The target is a DUF7054 domain-containing protein from Arachis, or possibly one domain of it: MGGSVSSPGGSLKKSECGVGPTKMLLKVTVENSLGAIQVLMRPEDTVADLIKAVLSIYAYEKRRPPLKDTPPHSYDLHYSPFTLQSLNPNDKLKNLGSRNFFLCSRPPTF

The starting design is a 71-residue minibinder: SALVSIHMIRPRLRYIRNVLEKFENSDDEEDQELVRRARRFRRKLLKYFKKNKSKYDPKEVKKAKKLFRKL

Predicted structure:
Amino acid sequence: MGGSVSSPGGSLKKSECGVGPTKMLLKVTVENSLGAIQVLMRPEDTVADLIKAVLSIYAYEKRRPPLKDTPPHSYDLHYSPFTLQSLNPNDKLKNLGSRNFFLCSRPPTF
Amino acid sequence: SALVSIHMIRPRLRYIRNVLEKFENSDDEEDQELVRRARRFRRKLLKYFKKNKSKYDPKEVKKAKKLFRKL
């Protein structure tokens, strides 16, 4: 995504007949794997939606090591492997300010 | 204040190990930048772990020490 339009304030980009991007290309690194998964998402999709998509693609592509048989809600998304704070699952992707993320399983609760 | 869970530290250590193993000798500048970031973060994690290790479950401390030694 390389939009160079400076601040056209809330206007829809309707003038581009099939040229402008309607999706965001995101790169998500899954824990225990170095190869990022590239995924197209809508800006209005949530963090939770992205987690589900990434896990589905990881499984479909038979990536190694295989993921544990754990549900999508047991994973957290982070801005990078080098940050510890997780993203809110309900936040919209357009509002995150990044195209690169790290996915790992959530710590167990006792 | 809030203690960072040991279960958040160990996955990062594994990621760092994998980065170093695969890219440490790469001649690609993006790979080397990733290696440098991984090394800086390893130092940050080690400092945090040493400061707080008495607050964690001893079994989990043993696992984390093993990962740190491999780095």
């Amino acid at each position: 995504m390389g939009g160079s339009v400076s601040s056209p304030g809330g206007s829809l980009k309707k003038s581009e007949c099939g040229v402008g991007p309607t999706k965001m290309l995101l790169k998500v690194t899954v824990e225990n794997s170095l190869g990022a998964i590239q995924v197209l998402m809508r800006p209005e999709d949530t963090v939770a939606d992205l987690i589900k998509a990434v896990l589905s693609i990881y499984a479909y592509e038979k990536r190694r090591p295989p993921l544990k048989d754990t549900p999508p809600h047991s994973y957290d998304l982070h801005y990078s492997p080098f940050t510890l704070q997780s993203l809110n699952p309900n936040d919209k992707l357009k509002n995150l300010g990044s195209r690169n993320f790290f996915l790992c399983s959530r710590p167990p609760t006792f | 204040s809030a203690l960072v869970s040991i279960h958040m530290i160990r996955p990062r250590l594994r990621y760092i190990r994998n980065v170093l193993e695969k890219f440490e000798n790469s001649d690609d500048e993006e790979d080397q930048e990733l290696v440098r970031r991984a090394r800086r973060f390893r130092r940050k994690l080690l400092k945090y772990f040493k400061k707080n290790k008495s607050k964690y479950d001893p079994k989990e401390v043993k696992k984390a020490k093993k990962l740190f030694r491999k780095l």

The site on the target combines strand residues (Thr29, His78, Phe102, Cys104 and Ser105) with loops running from Glu31 to Leu34, Pro81 to Leu84 and Arg106 to Pro108. The binder's N-terminal loop and first helix lie across this surface, while its second helix meets the target mainly at Phe82. Every structure and outcome described here comes from a prediction, and none from a binding experiment.

The first candidate carries A38G and, according to the prediction, binds the target better than the starting design. Ala38, in the binder's second helix, rests against the target's Phe82. Glycine only grazes that ring, but the binder's Ile16 now reaches it. Removing the methyl group may let the ring settle differently between the helices in this design. The candidate becomes the current lead.

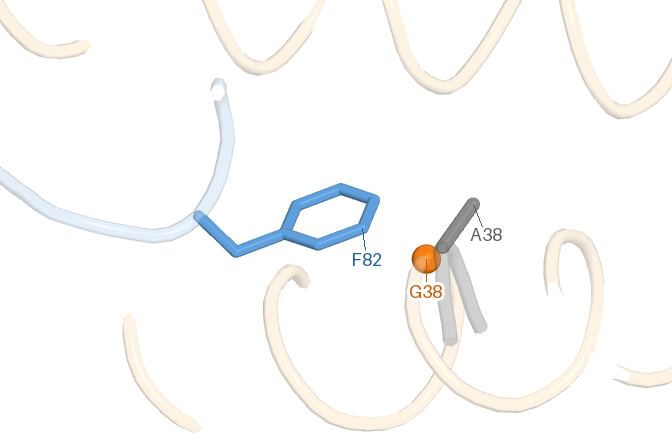
A38G beside the target's Phe82, with the old side chain in gray, the new one in orange and target residues in blue. Only one of the repeated predictions is pictured each time, with dashes for its possible hydrogen bonds; the discussion ignores those that don't recur across predictions.

When Y15F is introduced into the current lead, predicted binding is essentially unchanged. Tyr15, in the binder's first helix, sits against the target's Leu34, Pro81 and Phe82. Phenylalanine keeps these neighbors and adds Thr29 and Phe102, to no net benefit. The ring seems to do the work in this largely nonpolar patch, with little help from the hydroxyl. The lead keeps Tyr15.

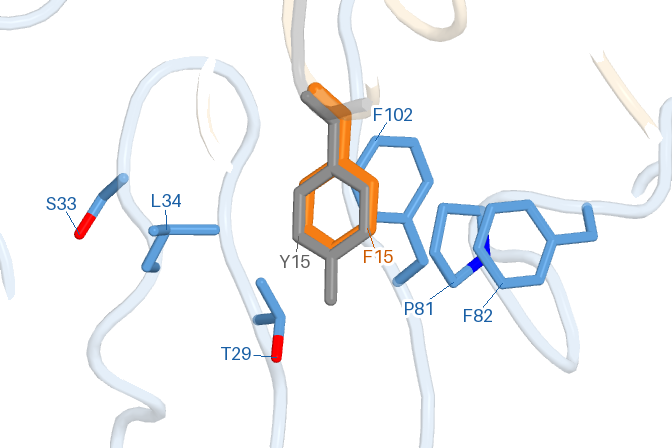
Y15F among the target's Thr29, Ser33, Leu34, Pro81, Phe82 and Phe102.

Should the binder carry M8F, its affinity is expected to fall. Met8, early in the first helix, lies against the target's Leu84 and Pro107. With phenylalanine there, the binder cannot be placed reliably, so the new contacts are unknown. A rigid ring may fit poorly where a flexible chain can adapt. Met8 stays.

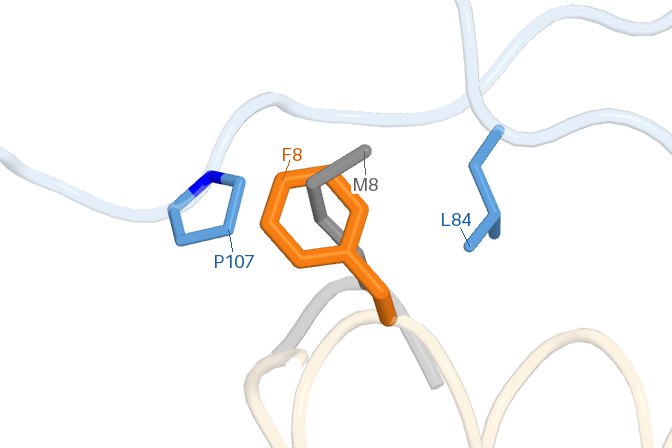
M8F with the target's Leu84 and Pro107.

The next candidate combines M8G and Y15K, and is predicted to bind far worse than the current lead. Glycine removes the side chain that meets the target's Leu84 and Pro107, and it tends to loosen a helix. Lysine puts a charge where the binder's ring meets the target's Leu34, Pro81 and Phe82. Either could be costly, but the docking is too uncertain to interpret and their effects cannot be separated. Neither is kept.

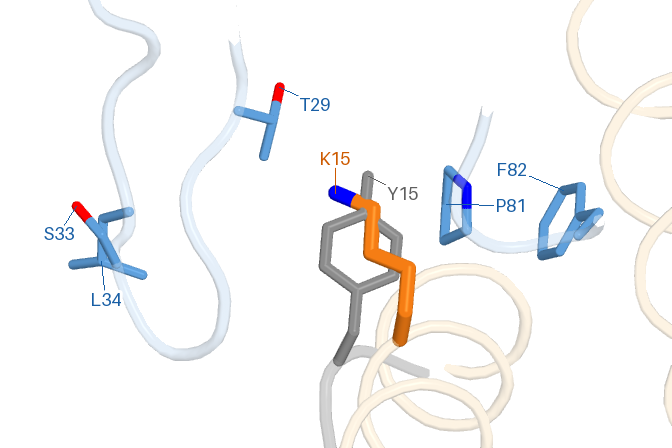
Y15K with the target's Thr29, Ser33, Leu34, Pro81 and Phe82.

Introducing L34N leaves modelled binding about where it was. The binder's own Leu34, in the second helix, leans on the target's Phe82, whereas the smaller, polar asparagine only brushes it. This particular nonpolar contact therefore seems to contribute little. The current lead is unchanged.

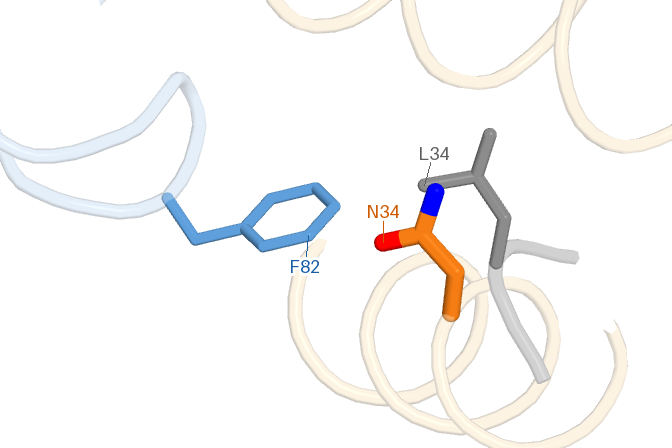
L34N in the binder, next to the target's Phe82.

Should the binder carry both K22L and F41R, its predicted affinity drops sharply. Lys22 in the first helix touches the target's Leu34, and Phe41 in the second lies against the target's Phe82. No dependable arrangement of the complex emerges for this candidate. Trading an aromatic partner of Phe82 for a charged one is a plausible cause, although the loss of the lysine may also matter. Both replacements are dropped.

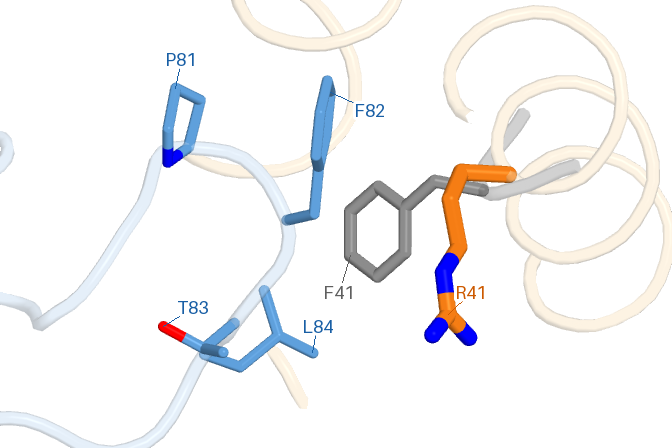
F41R with the target's Pro81, Phe82, Thr83 and Leu84, shown with the variant laid onto the earlier design's pose.

According to the prediction, the S5Q variant binds worse than the current lead. Ser5, in the binder's N-terminal loop, makes only glancing contact with the target's Pro107, and with glutamine the binder's position becomes uncertain. So light a contact does not explain the loss. Ser5 is retained.

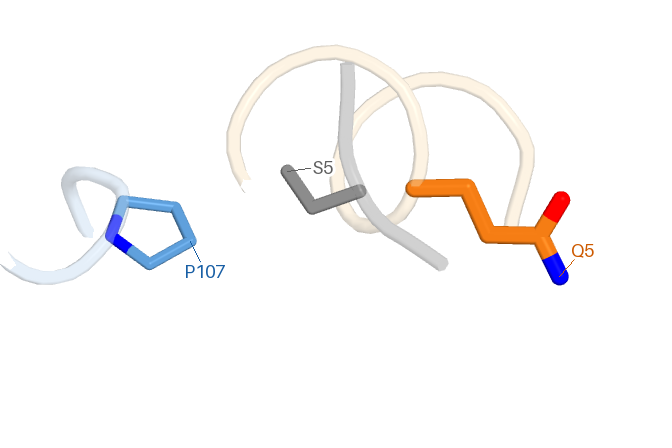
S5Q near the target's Pro107.

When P11I and E33D are introduced together, predicted binding improves greatly. Pro11, in the first helix, scarcely reaches the target's Glu31, while isoleucine fits against Glu31, Phe102 and Cys104. Nearby, the binder's His7 gains contact with the target's Ser105, including hydrogen bonding to its backbone, although the binder's Met8 loses touch with the target's Leu84. Position 33, in the second helix, has no consistent contact as either glutamate or aspartate.

Isoleucine offers a branched nonpolar surface to the strand residues and restores the backbone NH that proline lacks, which may steady the helix. That makes P11I the likelier contributor, but it is not tested alone. Both replacements pass into the new lead.

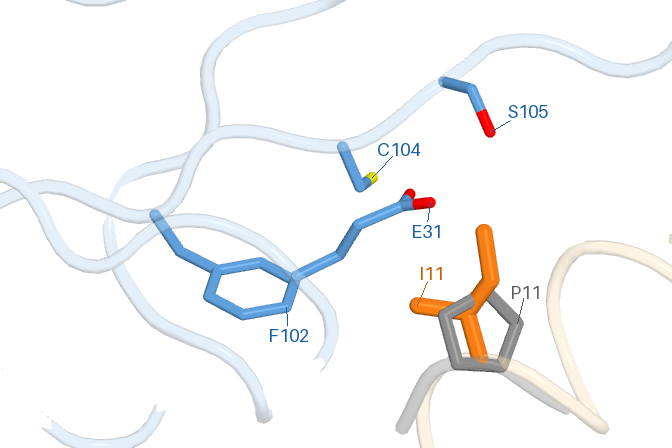
P11I with the target's Glu31, Phe102, Cys104 and Ser105.

Should the binder carry N18L, its affinity is expected to rise. Asn18, in the first helix, touches only the target's Leu34, whereas leucine extends along Asn32, Ser33 and Leu34. A nonpolar side chain probably covers this loop better, and leucine also suits a helix more than asparagine does. This candidate takes over as the current lead.

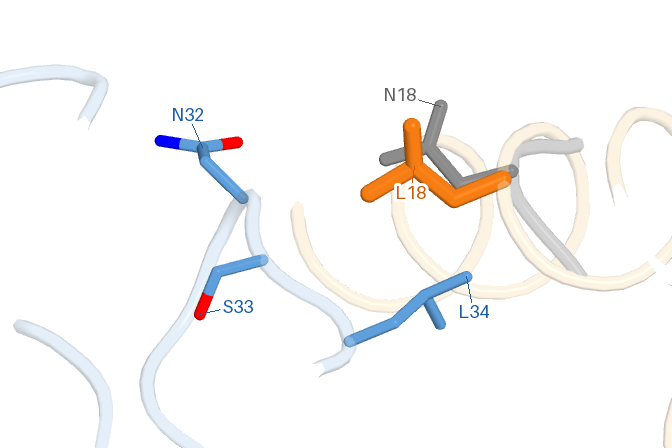
N18L against the target's Asn32, Ser33 and Leu34.

The R12I variant is predicted to bind no differently from the current lead. Arg12, in the first helix, hydrogen bonds to the target's His78 and to the backbone of Pro81 and Thr83, and rests against Leu84. Isoleucine gives all this up and meets Phe82 instead. The binder's Met8 gains the target's His78 and Cys104, and its Phe23 reaches the target's Leu34, while binder residues Leu34 and Arg37 leave Phe82. The new packing may offset the lost hydrogen bonds. With no advantage either way, Arg12 stays.

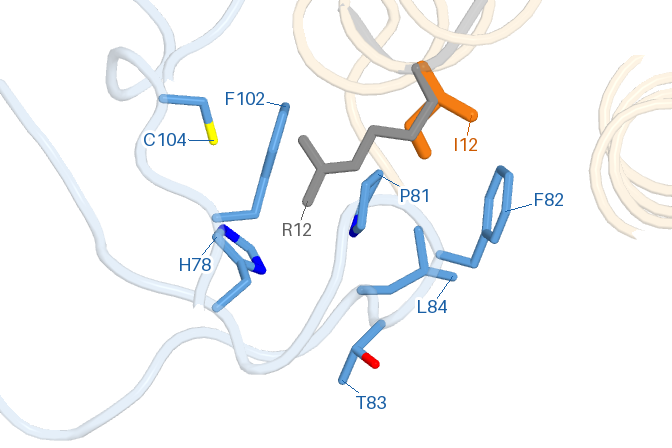
R12I with the target's His78, Pro81, Phe82, Thr83, Leu84, Phe102 and Cys104.

When L34F is introduced into the current lead, computed binding weakens. Phenylalanine at this binder position meets the target's Phe82, as leucine does. In the first helix, Met8 gains the target's Cys104 and Tyr15 gains Thr29 and Phe102, but Leu18 loses Ser33. Since the smaller asparagine is tolerated in an earlier lead, extra bulk may be the problem, nudging the binder into a less favorable fit. The replacement is set aside.

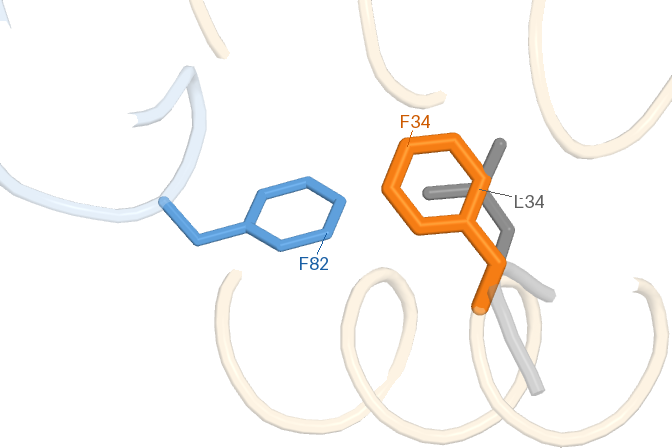
L34F in the binder, beside the target's Phe82.

Should the binder carry R37F, its modelled affinity falls. Arg37, in the second helix, lies alongside the target's Phe82, and so does the phenylalanine that replaces it. The contacts leave the loss unexplained, though arginine's flexibility or positive charge may suit the ring better than another aromatic group does. Arg37 remains.

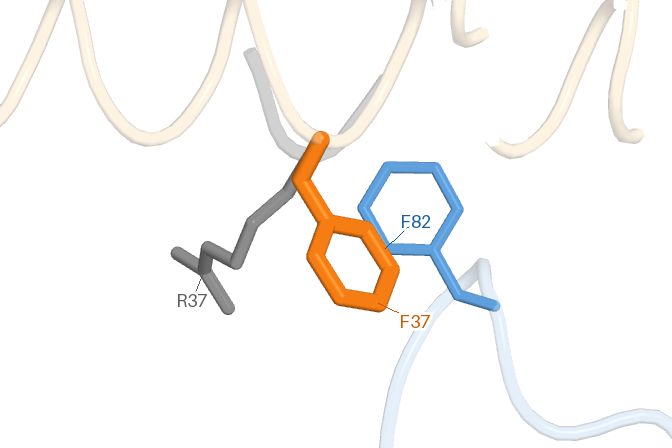
R37F next to the target's Phe82.

According to the prediction, G38A, which restores the original alanine, binds about as well as the current lead. The methyl group again rests on the target's Phe82, which glycine only skims. The earlier advantage of glycine thus seems to depend on the rest of the binder, and may fade once the first helix is better seated. Gly38 is carried forward.

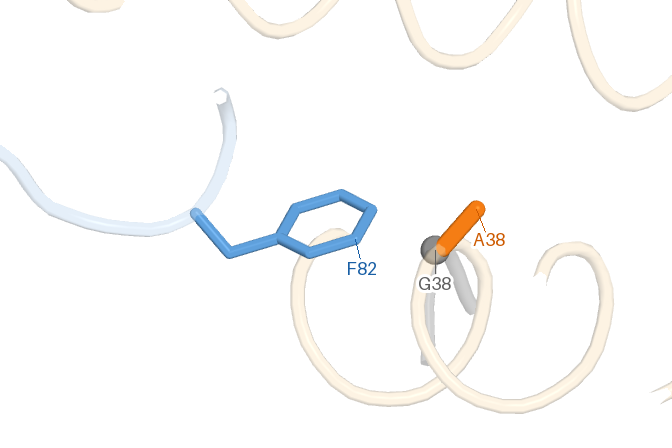
G38A beside the target's Phe82.

When H7S and R12L are introduced together, predicted binding is much weaker. His7, at the start of the first helix, hydrogen bonds to the target's Ser105 and lies along the stretch from Ser105 to Pro108. Serine retains only Pro107. Leu12 loses arginine's hydrogen bonds and sits loosely near the target's Pro81, Thr83, Leu84 and Phe102. The binder's Ile11 also lets go of Phe102 and Cys104, and its Leu18 of Ser33. New contacts from Met8 to the target's His78 and Cys104, and from Tyr15 to Thr29, evidently do not compensate.

Because isoleucine is tolerated at position 12, suspicion falls on the loss of His7, but leucine need not behave like isoleucine. Neither replacement is kept.

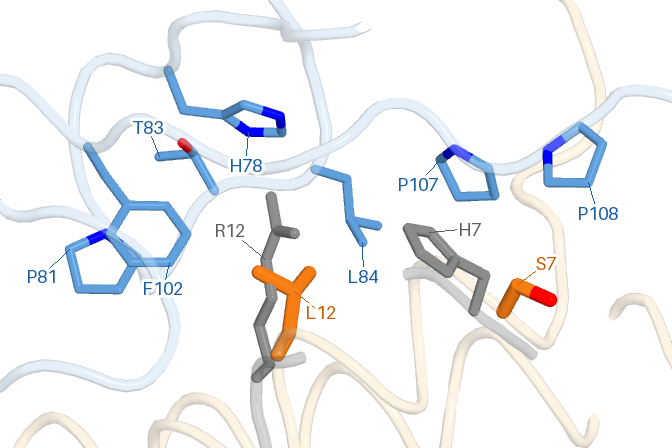
R12L and H7S with the target's His78, Pro81, Thr83, Leu84, Phe102, Pro107 and Pro108.

Should the binder carry H7T and M8F, its affinity is expected to fall steeply. Threonine keeps only the contact with the target's Pro107, while Phe8 meets Leu84, as Met8 does in the current lead. The binder's Ile11 again loses the target's Phe102 and Cys104, and its Arg12 no longer bonds to the backbone of Thr83, although Tyr15 gains Thr29 and Phe102. The recurring pattern suggests that His7 helps hold this end of the helix against the strands. However, M8F alone is unfavorable in an earlier lead and may share the blame. The current lead stands.

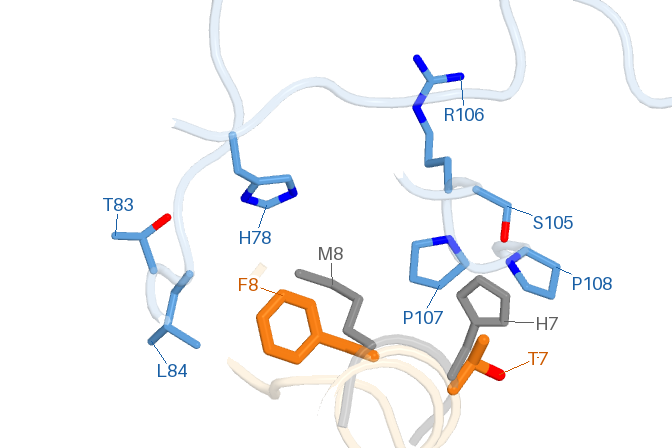
H7T and M8F with the target's His78, Thr83, Leu84, Ser105, Arg106, Pro107 and Pro108.

The K22E variant is predicted to bind worse than the current lead. Lysine and glutamate at this first-helix position both touch the target's Leu34, so the contacts do not account for the difference. The reversed charge or the shorter nonpolar stem could be responsible. Lys22 is retained.

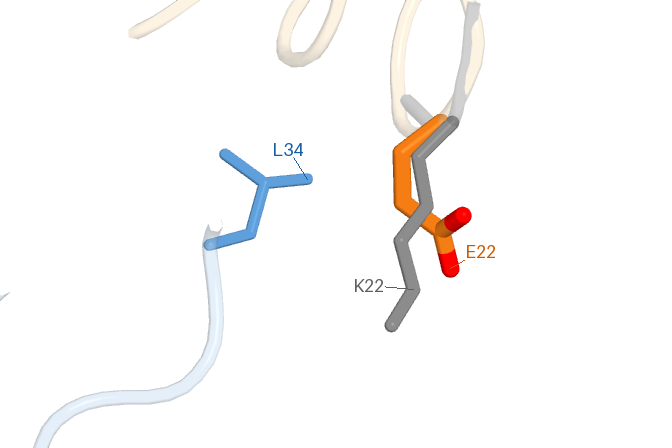
K22E near the target's Leu34.

When R37T and F41M are introduced into the current lead, predicted binding is greatly weakened. Both second-helix positions still meet the target's Phe82, but methionine lacks the contact that Phe41 makes with the target's Leu84. Threonine is also much shorter than arginine and less suited to a helix. Together they probably enclose Phe82 less well, though their separate shares are unknown. Both are left out.

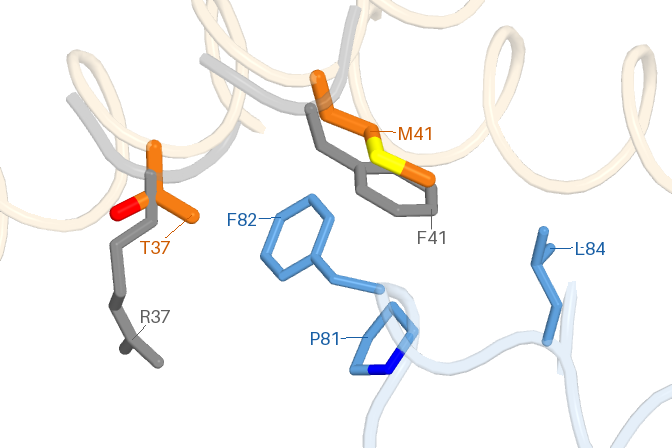
F41M and R37T with the target's Pro81, Phe82 and Leu84.

The best design overall carries P11I, N18L, E33D and A38G: SALVSIHMIRIRLRYIRLVLEKFENSDDEEDQDLVRRGRRFRRKLLKYFKKNKSKYDPKEVKKAKKLFRKL

It is predicted to bind far better than the starting design, and its interface is modelled with confidence.

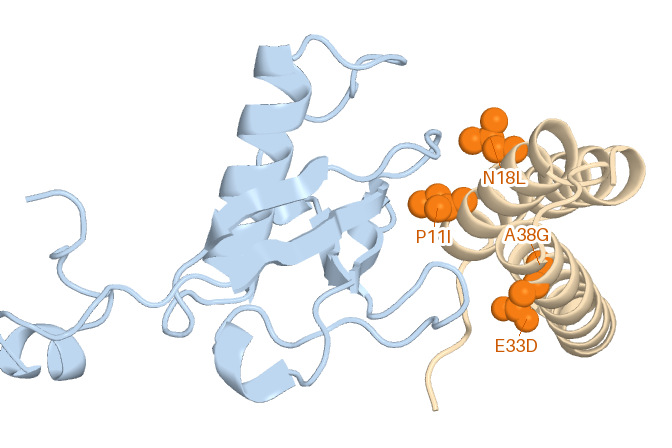
The final complex, with the target in pale blue, the binder in pale orange and the side chains that differ from the start as orange spheres.

Against this target, the predictions favor a first helix that lays nonpolar side chains along the site. That means isoleucine at binder position 11 against the target's Phe102 and Cys104, leucine at 18 against its Asn32 to Leu34 loop, and tyrosine or phenylalanine at 15 against its Leu34, Pro81 and Phe82. Histidine at 7 is worth keeping for its hydrogen bonding to the target's Ser105, although its replacements are tested only in pairs. Methionine is preferred at 8. Arginine at 12 supplies hydrogen bonds, but isoleucine does about as well. The binder's Val4 and Arg14, which meet the target's Leu84 and Asn32 respectively, remain untested.

Around the target's Phe82, the predictions favor arginine at binder position 37, glycine or alanine at 38, and nothing bulkier than leucine at 34. They also support keeping phenylalanine at 41, again on paired evidence only. They argue against phenylalanine at 8, 34 or 37, glutamine at 5 and glutamate at 22, and more tentatively against a charged side chain in place of the ring at 15 or 41.